# Substitutions in a nanobody against a DUF952 domain-containing protein

## The starting design and its seat on the target

The target is a DUF952 domain-containing protein from a Bacillota bacterium, and the binder is a nanobody. Both structures and outcomes are computed: whether each substitution strengthens or weakens binding is a prediction that no measurement has confirmed. Residues are numbered sequentially along each chain, not by an antibody scheme.

Target sequence: MIYHITMPEIYEPMKEAGEYKIPTMEWEGFIHCLKRNQLLKVANGNYRDAKKIILLCIDETKVTSKVVEEDLYGMGETFVHVYGPINKEAVIRAVEWKPGKEGFTLPAGV

Starting nanobody sequence: QVQLVESGGGLVQAGGSLRLSCAASGSVSSRATRGWYRQAPGKQRELVAAINSRGKIYYADSVKGRFTLSRDNAKNTVYLQMNSLKPEDTAVYYCNVGLFGSYWGQGTQVTVSS

Predicted starting complex, target first:
């Protein structure tokens, strides 16, 4: 299972279109995905001021685009990069994820 | 460990200029995507400018034509030249690596007086 964090305004048009073409894919050349143990750090680091984010739970074995785990920037940590759109069959859950007063905590069942 | 050090903030009068610097530790690729964000009190952190691994540069509409982002790969440093500063540019400015990770500097205060 790999994960992608996005905003509601980005997610809703993709849900209607039936595929996930994230705007950052065009700019960076890939969709940035996370391992489960990276979720809290990224949510609280990059999205701490958001009222709501969307967590996509993705079965990487069903992703048709190339999936690469790499440390592209020399950060000392690998991330999962998807080089192309994510087909809808690979998205197992889409979770509305809201922070509490102390920040984000993992949603039920994640 | 990734280490990011911002510098160059301060107090300046409207119409003035500041140059922000963000130095990254040597373990960070000199071609890594780098970004500048800002956060004013009571507001959400916003992306101001970014440069990706291919050299493509993004600017927020609110700063286009006034701010210039540049990169010195030899020093593993990005710069934000801020000209024609306005009171609404007052914020803490943060640099970031990767835009999508949790690697942030401590921030540098920019205050623009009217």
């Amino acid at each position: 299972m790999i994960y992608h964090i996005t905003m509601p305004e980005i997610y809703e048009p993709m849900k209607e279109a039936g595929e996930y073409k994230i705007p950052t894919m065009e700019w960076e050349g890939f969709i940035h995905c996370l391992k489960r143990n990276q979720l809290l750090k990224v949510a609280n680091g990059n999205y701490r001021d958001a009222k709501k984010i969307i967590l996509l739970c993705i079965d990487e074995t069903k992703v048709t685009s190339k999936v690469v785990e790499e440390d592209l920037y020399g950060m000392g940590e690998t991330f999962v990069h998807v080089y192309g759109p994510i087909n809808k069959e690979a998205v197992i859950r889409a979770v509305e994820w809201k922070p509490g007063k102390e920040g984000f905590t993992l949603p039920a069942g994640v | 460990q990734v280490q990011l050090v911002e510098s160059g903030g301060g107090l300046v009068q409207a119409g003035g200029s500041l140059r922000l610097s963000c130095a990254a530790s040597g373990s960070v690729s000199s071609r890594a995507t780098r970004g500048w964000y800002r956060q004013a009190p009571g507001k959400q952190r916003e992306l101001v400018a970014a440069i990706n691994s291919r050299g493509k540069i993004y600017y927020a509409d609110s700063v286009k034509g006034r701010f210039t982002l540049s990169r010195d790969n030899a020093k593993n440093t990005v710069y934000l030249q801020m000209n024609s500063l306005k009171p609404e540019d007052t914020a803490v400015y943060y640099c970031n690596v990767g835009l999508f990770g949790s690697y942030w500097g401590q921030g540098t205060q920019v205050t623009v007086s009217s």

In the modelled complex, all three CDRs and part of the framework touch the target. From CDR1, binder S29 pairs backbone to backbone with target Y73, A32 lies against the same tyrosine, and T33 hydrogen-bonds to target E28 and Y73 while packing on W27. From CDR2, A50, N52 and K56 gather around target W27, and the N52 side chain also bonds to the backbone of that residue.

CDR3 covers a different patch. Binder F100 packs on target T24 and H32, the backbones of F100 and G101 bond to target N46, and S102 rests on K41. Binder Y103 packs on target M75 and F79 and bonds to E77. In the framework, binder Q39 and Q44 reach target D49, whereas R45 sits near target R48, a pairing of like charges. This design is the first incumbent.

## G101T

The substitution of threonine for G101 in CDR3 is predicted to be strongly advantageous, and the mutant becomes the incumbent. The backbone hydrogen bond from position 101 to target N46 survives, and the new side chain packs on target F79, in a strand. Glycine has no side chain to offer there, so the added contact probably accounts for some of the gain. Binder V28 loses its packing on target M75, evidently at little cost.

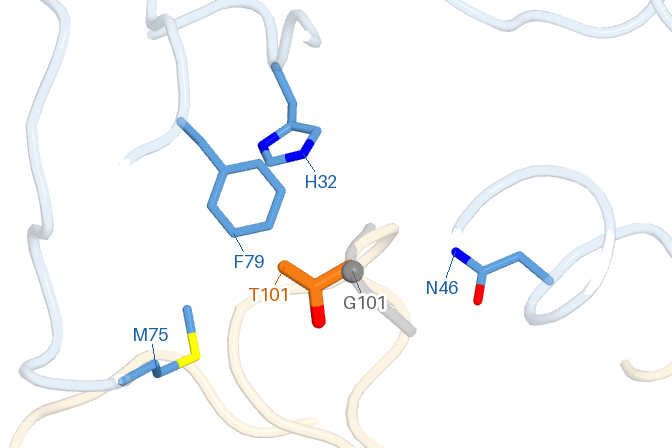
Close-up of G101T, with the old side chain in gray, the new one in orange and target residues H32, N46, M75 and F79 in blue. Throughout, dashed lines are the polar contacts of just the one model drawn; the text counts only contacts that most of the models share.

## T33K, Y58L and Y103M

This mutant combines T33K in CDR1, Y58L in CDR2 and Y103M in CDR3. Together they are expected to hurt binding badly, and the incumbent stands. In the incumbent, binder T33 packs on target W27, E28 and Y73 and bonds to the latter two, Y58 packs on W27, and Y103 packs on M75 and F79 and bonds to E77. The modelling gives no trustworthy placement for the mutant, so its contacts cannot explain the loss, nor can the loss be assigned to any one substitution.

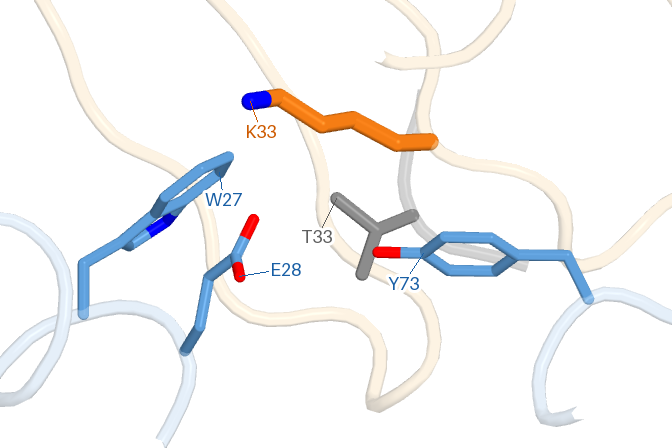
Close-up of T33K, with target residues W27, E28 and Y73.

## T33N

Asparagine at position 33, tested alone, is predicted to be severely damaging, and the incumbent is kept. N33 still packs on target W27 and bonds to E28, but both the packing on Y73 and the hydrogen bond to it are gone. Binder R54 also loses a bond to the backbone of W27, and Y103 its packing on F79. Asparagine is polar but larger than threonine, and the inference is that it cannot serve E28 and Y73 at once.

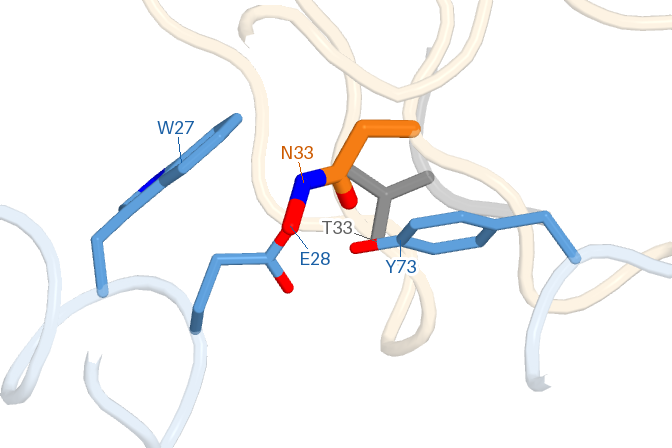
Close-up of T33N, with target residues W27, E28 and Y73.

## A32Y, K56I and F100N

Here A32Y in CDR1, K56I in CDR2 and F100N in CDR3 are introduced together. The combination is predicted to be severely damaging, so the incumbent remains. Before the change, binder A32 packs on target Y73, K56 packs on W27, and F100 packs on T24 and H32 while its backbone bonds to N46. Again the mutant has no reliable modelled placement. Losing the aromatic ring of F100 may matter, but the three effects cannot be separated.

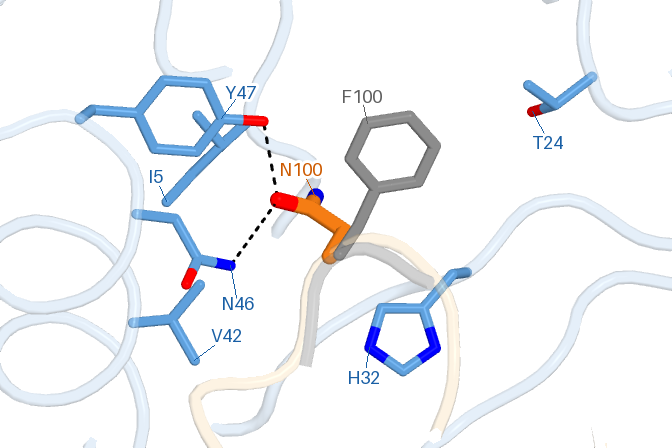
Close-up of F100N, with target residues I5, T24, H32, V42, N46 and Y47.

## S53R

Arginine in place of S53 in CDR2 is predicted to be advantageous, and this mutant is the new incumbent. The serine comes only marginally close to target Y73. The arginine side chain bonds to the backbone of target E28 and packs on L72 and Y73. A long side chain that can both hydrogen-bond and lie against neighbours plausibly suits this spot better than a short one. Elsewhere, binder S27 gains a bond to the backbone of target G74, and V97 now packs on Y73.

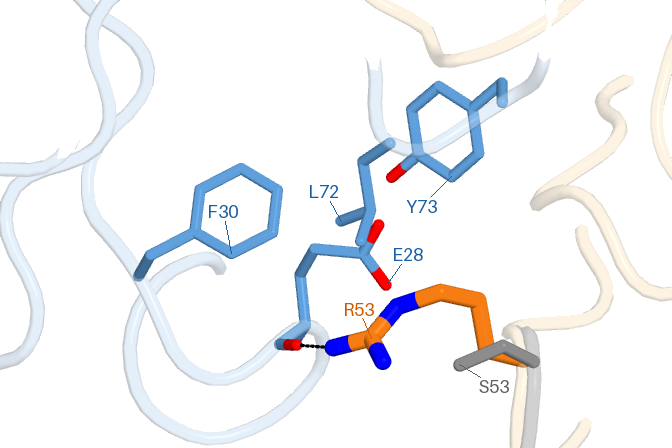
Close-up of S53R, with target residues E28, F30, L72 and Y73.

## Y58L

Leucine at position 58 in CDR2 is predicted to be tolerated, with no clear change in either direction; the incumbent is retained. Both the tyrosine and the leucine pack on target W27. The likely reading is that this contact needs a nonpolar surface more than it needs an aromatic ring.

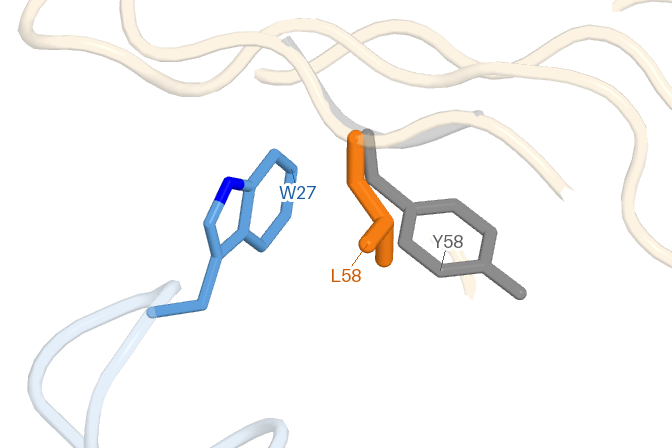
Close-up of Y58L, with target residue W27.

## K56S

The neighbouring CDR2 substitution, serine for K56, is also expected to make little difference, and the incumbent stays in place. The lysine packs on target W27, whereas the shorter serine only grazes it. With several other binder residues already around this tryptophan, the lysine's share of the contact appears dispensable.

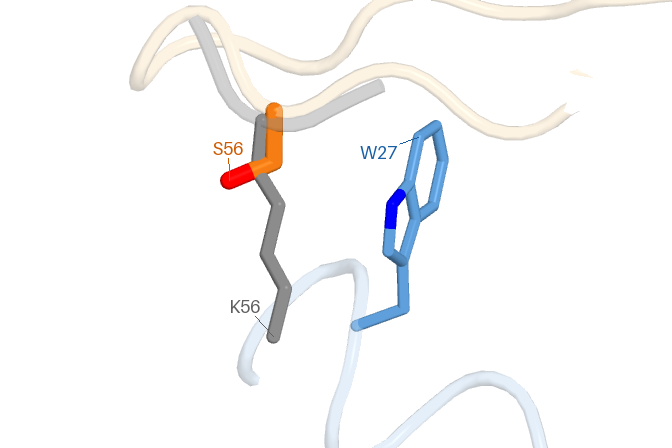
Close-up of K56S, with target residue W27.

## I57L, Y58H and S102G

Two CDR2 substitutions, I57L and Y58H, are joined by S102G in CDR3. The set is predicted to be advantageous and is carried forward as the incumbent. Position 57 stays at the margin of target W27, and H58 packs on W27 as Y58 did. The larger change is at position 102, where the serine's hydrogen bonds to target N46 and the backbone of K41 disappear, along with its packing on K41 and V42.

The surrounding loop resettles: the backbone of binder L99 now bonds to target N46, F100 packs on N46, and Q44 packs on A50. These new contacts may offset the lost ones, but the gain belongs to the set and not demonstrably to any member of it.

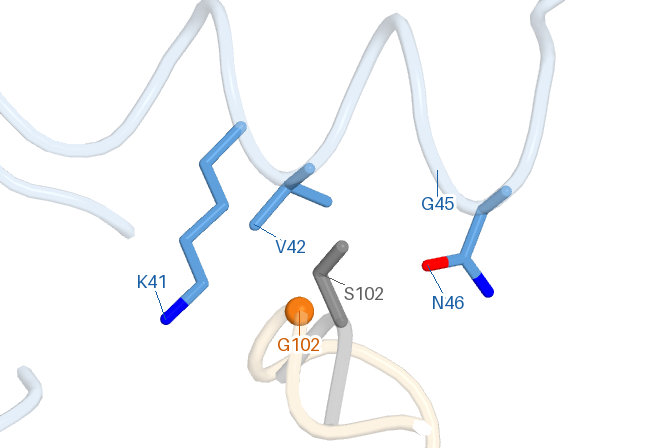
Close-up of S102G, with target residues K41, V42, G45 and N46.

## G102N

Asparagine at position 102 is predicted to be damaging, and the incumbent holds. The result is instructive because N102 makes more local contact than G102: it bonds to the backbone of target K41 and packs on K41 and V42. In exchange, binder Q44 loses its packing on target A50, and the backbone bonds of L99 to N46 and of F100 to H32 are lost, although F100 bonds to N46 instead. A bulkier side chain may disturb the settled CDR3, but the contacts do not settle the matter.

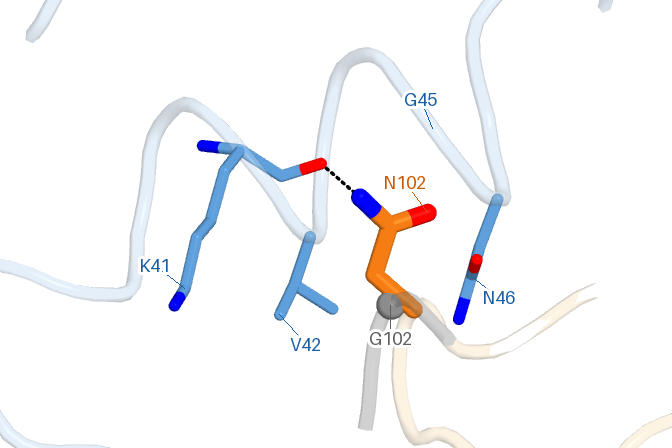
Close-up of G102N, with target residues K41, V42, G45 and N46.

## V28T, N52Y and L99V

This mutant carries V28T in CDR1, N52Y in CDR2 and L99V in CDR3, and it is predicted to be severely damaging; the incumbent is unchanged. T28 sits as marginally as V28 did. Y52 still packs on target W27 but no longer bonds to its backbone, and V99 exchanges a backbone bond to N46 for one to H32. Binder T33 also loses its packing on W27 and E28 and its bond to Y73. The larger tyrosine may displace its neighbours, yet the individual contributions remain unresolved.

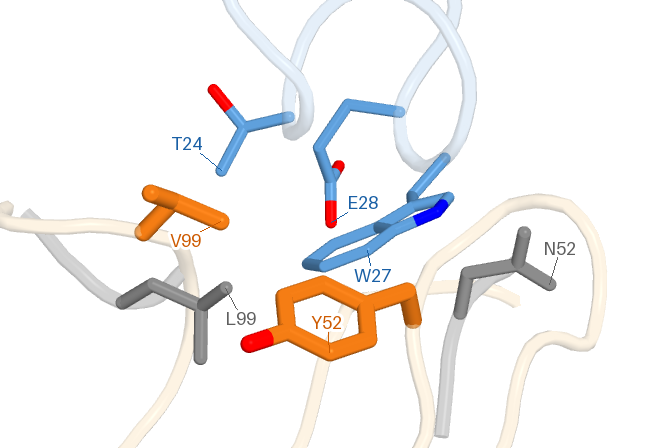
Close-up of N52Y and L99V, with target residues T24, W27 and E28.

## T101G

Returning position 101 to glycine is expected to hurt, and the incumbent keeps its threonine. T101 packs on target M75 and F79; G101 makes only marginal contacts. Binder F100 also loses its packing on N46 and Y47. This agrees with the earlier G101T result, now in a changed background, and supports the inference that the target favours a side chain here.

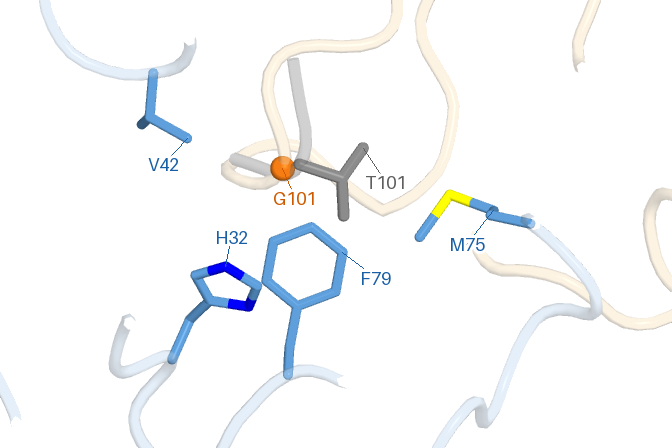
Close-up of T101G, with target residues H32, V42, M75 and F79.

## S29T

Threonine for S29 in CDR1 is predicted to be tolerated, essentially without effect, so the incumbent stays. The backbone pairing with target Y73 and the packing on it both persist. Since the pairing does not involve the side chain, one extra methyl group plausibly changes little.

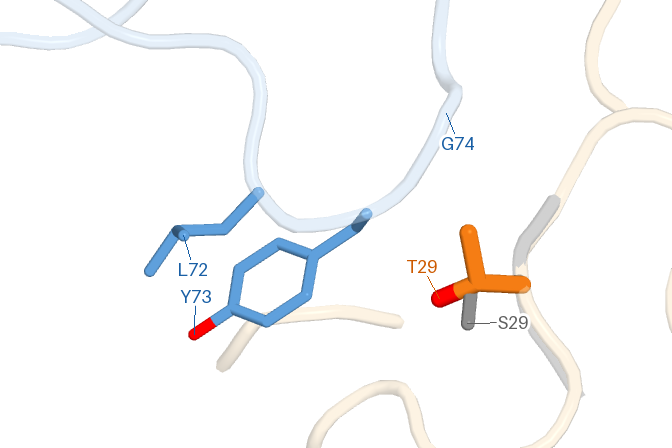
Close-up of S29T, with target residues L72, Y73 and G74.

## T33V

Valine at position 33 is predicted to be damaging, though less so than asparagine, and the incumbent is retained. V33 still packs on target W27 and Y73, but the hydrogen bonds to E28 and Y73 vanish. Valine nearly matches threonine in size and lacks its hydroxyl, so the loss points to that polar group.

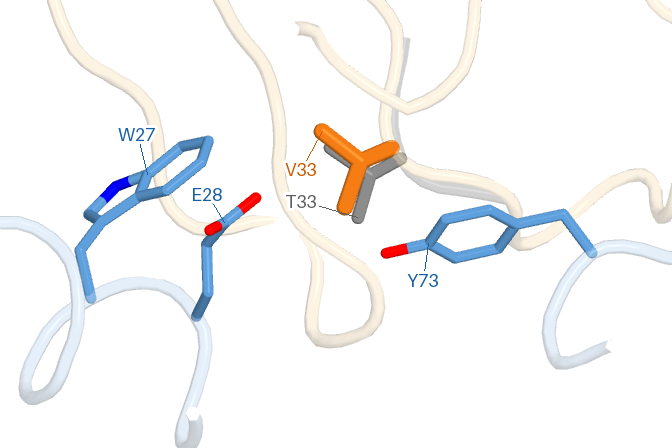
Close-up of T33V, with target residues W27, E28 and Y73.

## T33I

Isoleucine at the same position is predicted to be severely damaging, and the incumbent survives again. I33 keeps no lasting contact with the target. Binder S29 no longer packs on Y73, and Q39 loses its bond to D49. A new salt bridge from binder R34 to target E28 does not compensate. Isoleucine lacks the hydroxyl and is also larger, which may explain why it fares worse than valine.

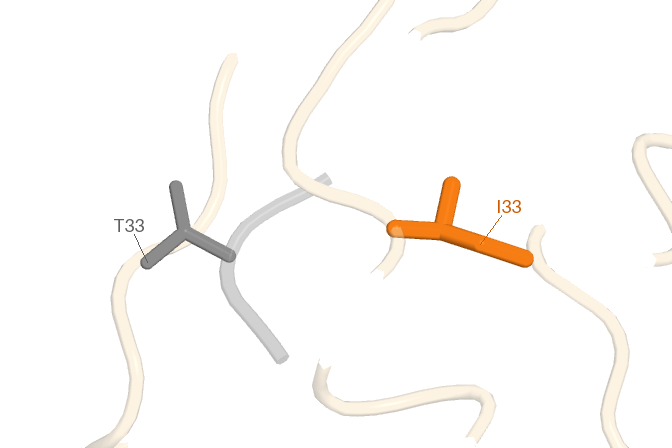
Close-up of T33I, with the old binder laid onto the new pose and no target residue close enough to be drawn.

## G98R

Arginine for G98 in CDR3 is predicted to be severely damaging, and the incumbent remains. Judged by its own contacts, R98 looks productive: it bonds to target H32 and H81 and packs on H32, Y73 and F79. However, binder V97 loses its packing on Y73, and F100 its backbone bond to H32. The likely cost is that of fitting a large, charged side chain where glycine had none, although the contacts alone do not prove it.

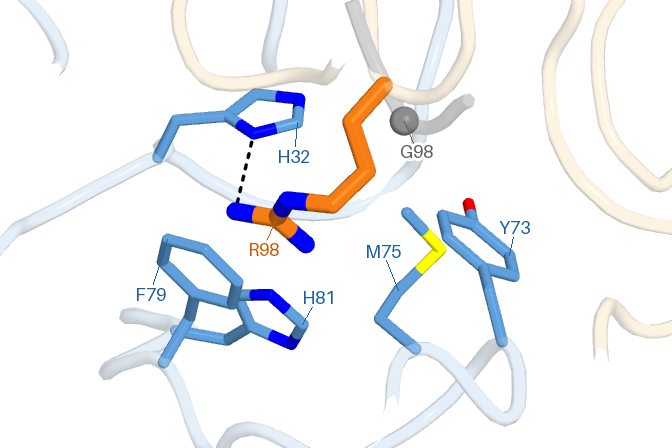
Close-up of G98R, with target residues H32, Y73, M75, F79 and H81.

## S27G

Glycine for S27 in CDR1 is predicted to be tolerated, with no meaningful change, and the incumbent stands. The serine's hydrogen bond to the backbone of target G74 is lost, leaving only slight contact with Y73 and G74. That bond seems to contribute little.

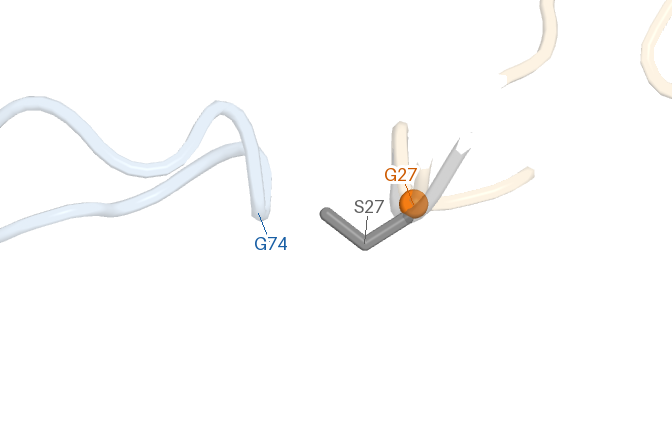
Close-up of S27G, with target residue G74.

## S27N

Asparagine at position 27 is likewise expected to be neutral, and the incumbent is not replaced. It too loses the bond to G74, despite having a polar side chain. The two mutants agree that this contact is expendable.

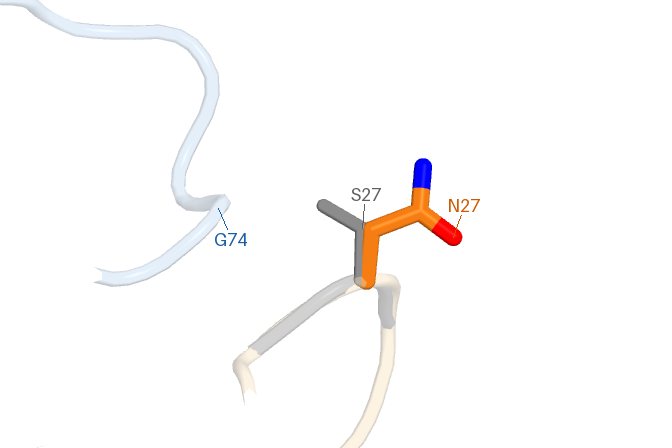
Close-up of S27N, with target residue G74.

## The final design

The best design is therefore the incumbent carrying G101T, S53R, I57L, Y58H and S102G, predicted to be strongly advantageous over the starting nanobody.

Final nanobody sequence: QVQLVESGGGLVQAGGSLRLSCAASGSVSSRATRGWYRQAPGKQRELVAAINRRGKLHYADSVKGRFTLSRDNAKNTVYLQMNSLKPEDTAVYYCNVGLFTGYWGQGTQVTVSS

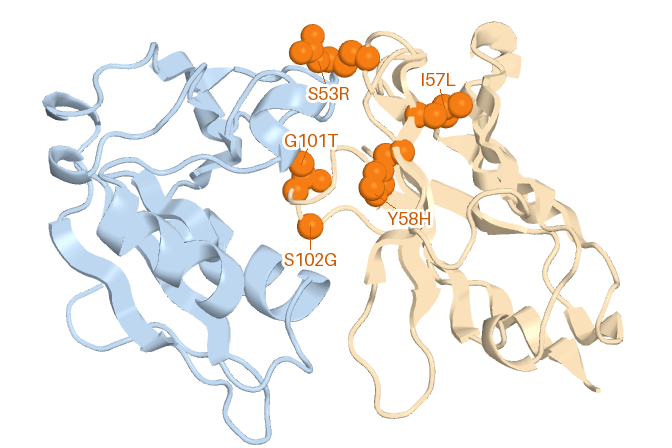
The whole final complex, with the target in pale blue, the binder in pale orange and the side chains that differ from the start as orange spheres.

## What this target wants from a binder

The predictions favor a binder that engages target W27, E28 and Y73 through CDR1 and CDR2 while CDR3 covers H32, N46, M75 and F79. Position 33 is the most exacting: it needs a small side chain with a hydroxyl, as in threonine. Asparagine, valine and isoleucine are each predicted to be damaging there, and lysine was seen only in a failed combination.

Position 53 favors a long, hydrogen-bonding side chain such as arginine, and position 101 favors threonine over glycine in both directions tested. Position 98 is best left as glycine rather than arginine. At position 102 glycine is preferred to asparagine, although its advantage over serine is not isolated.

Positions 27, 29, 56 and 58 accept the single substitutions tried and offer room for other aims. The roles of A32, N52, L99, F100 and Y103 remain open, since they changed only in company. The main thing to avoid is judging a substitution by its own new contacts: G98R and G102N both gain them and are still predicted to be damaging.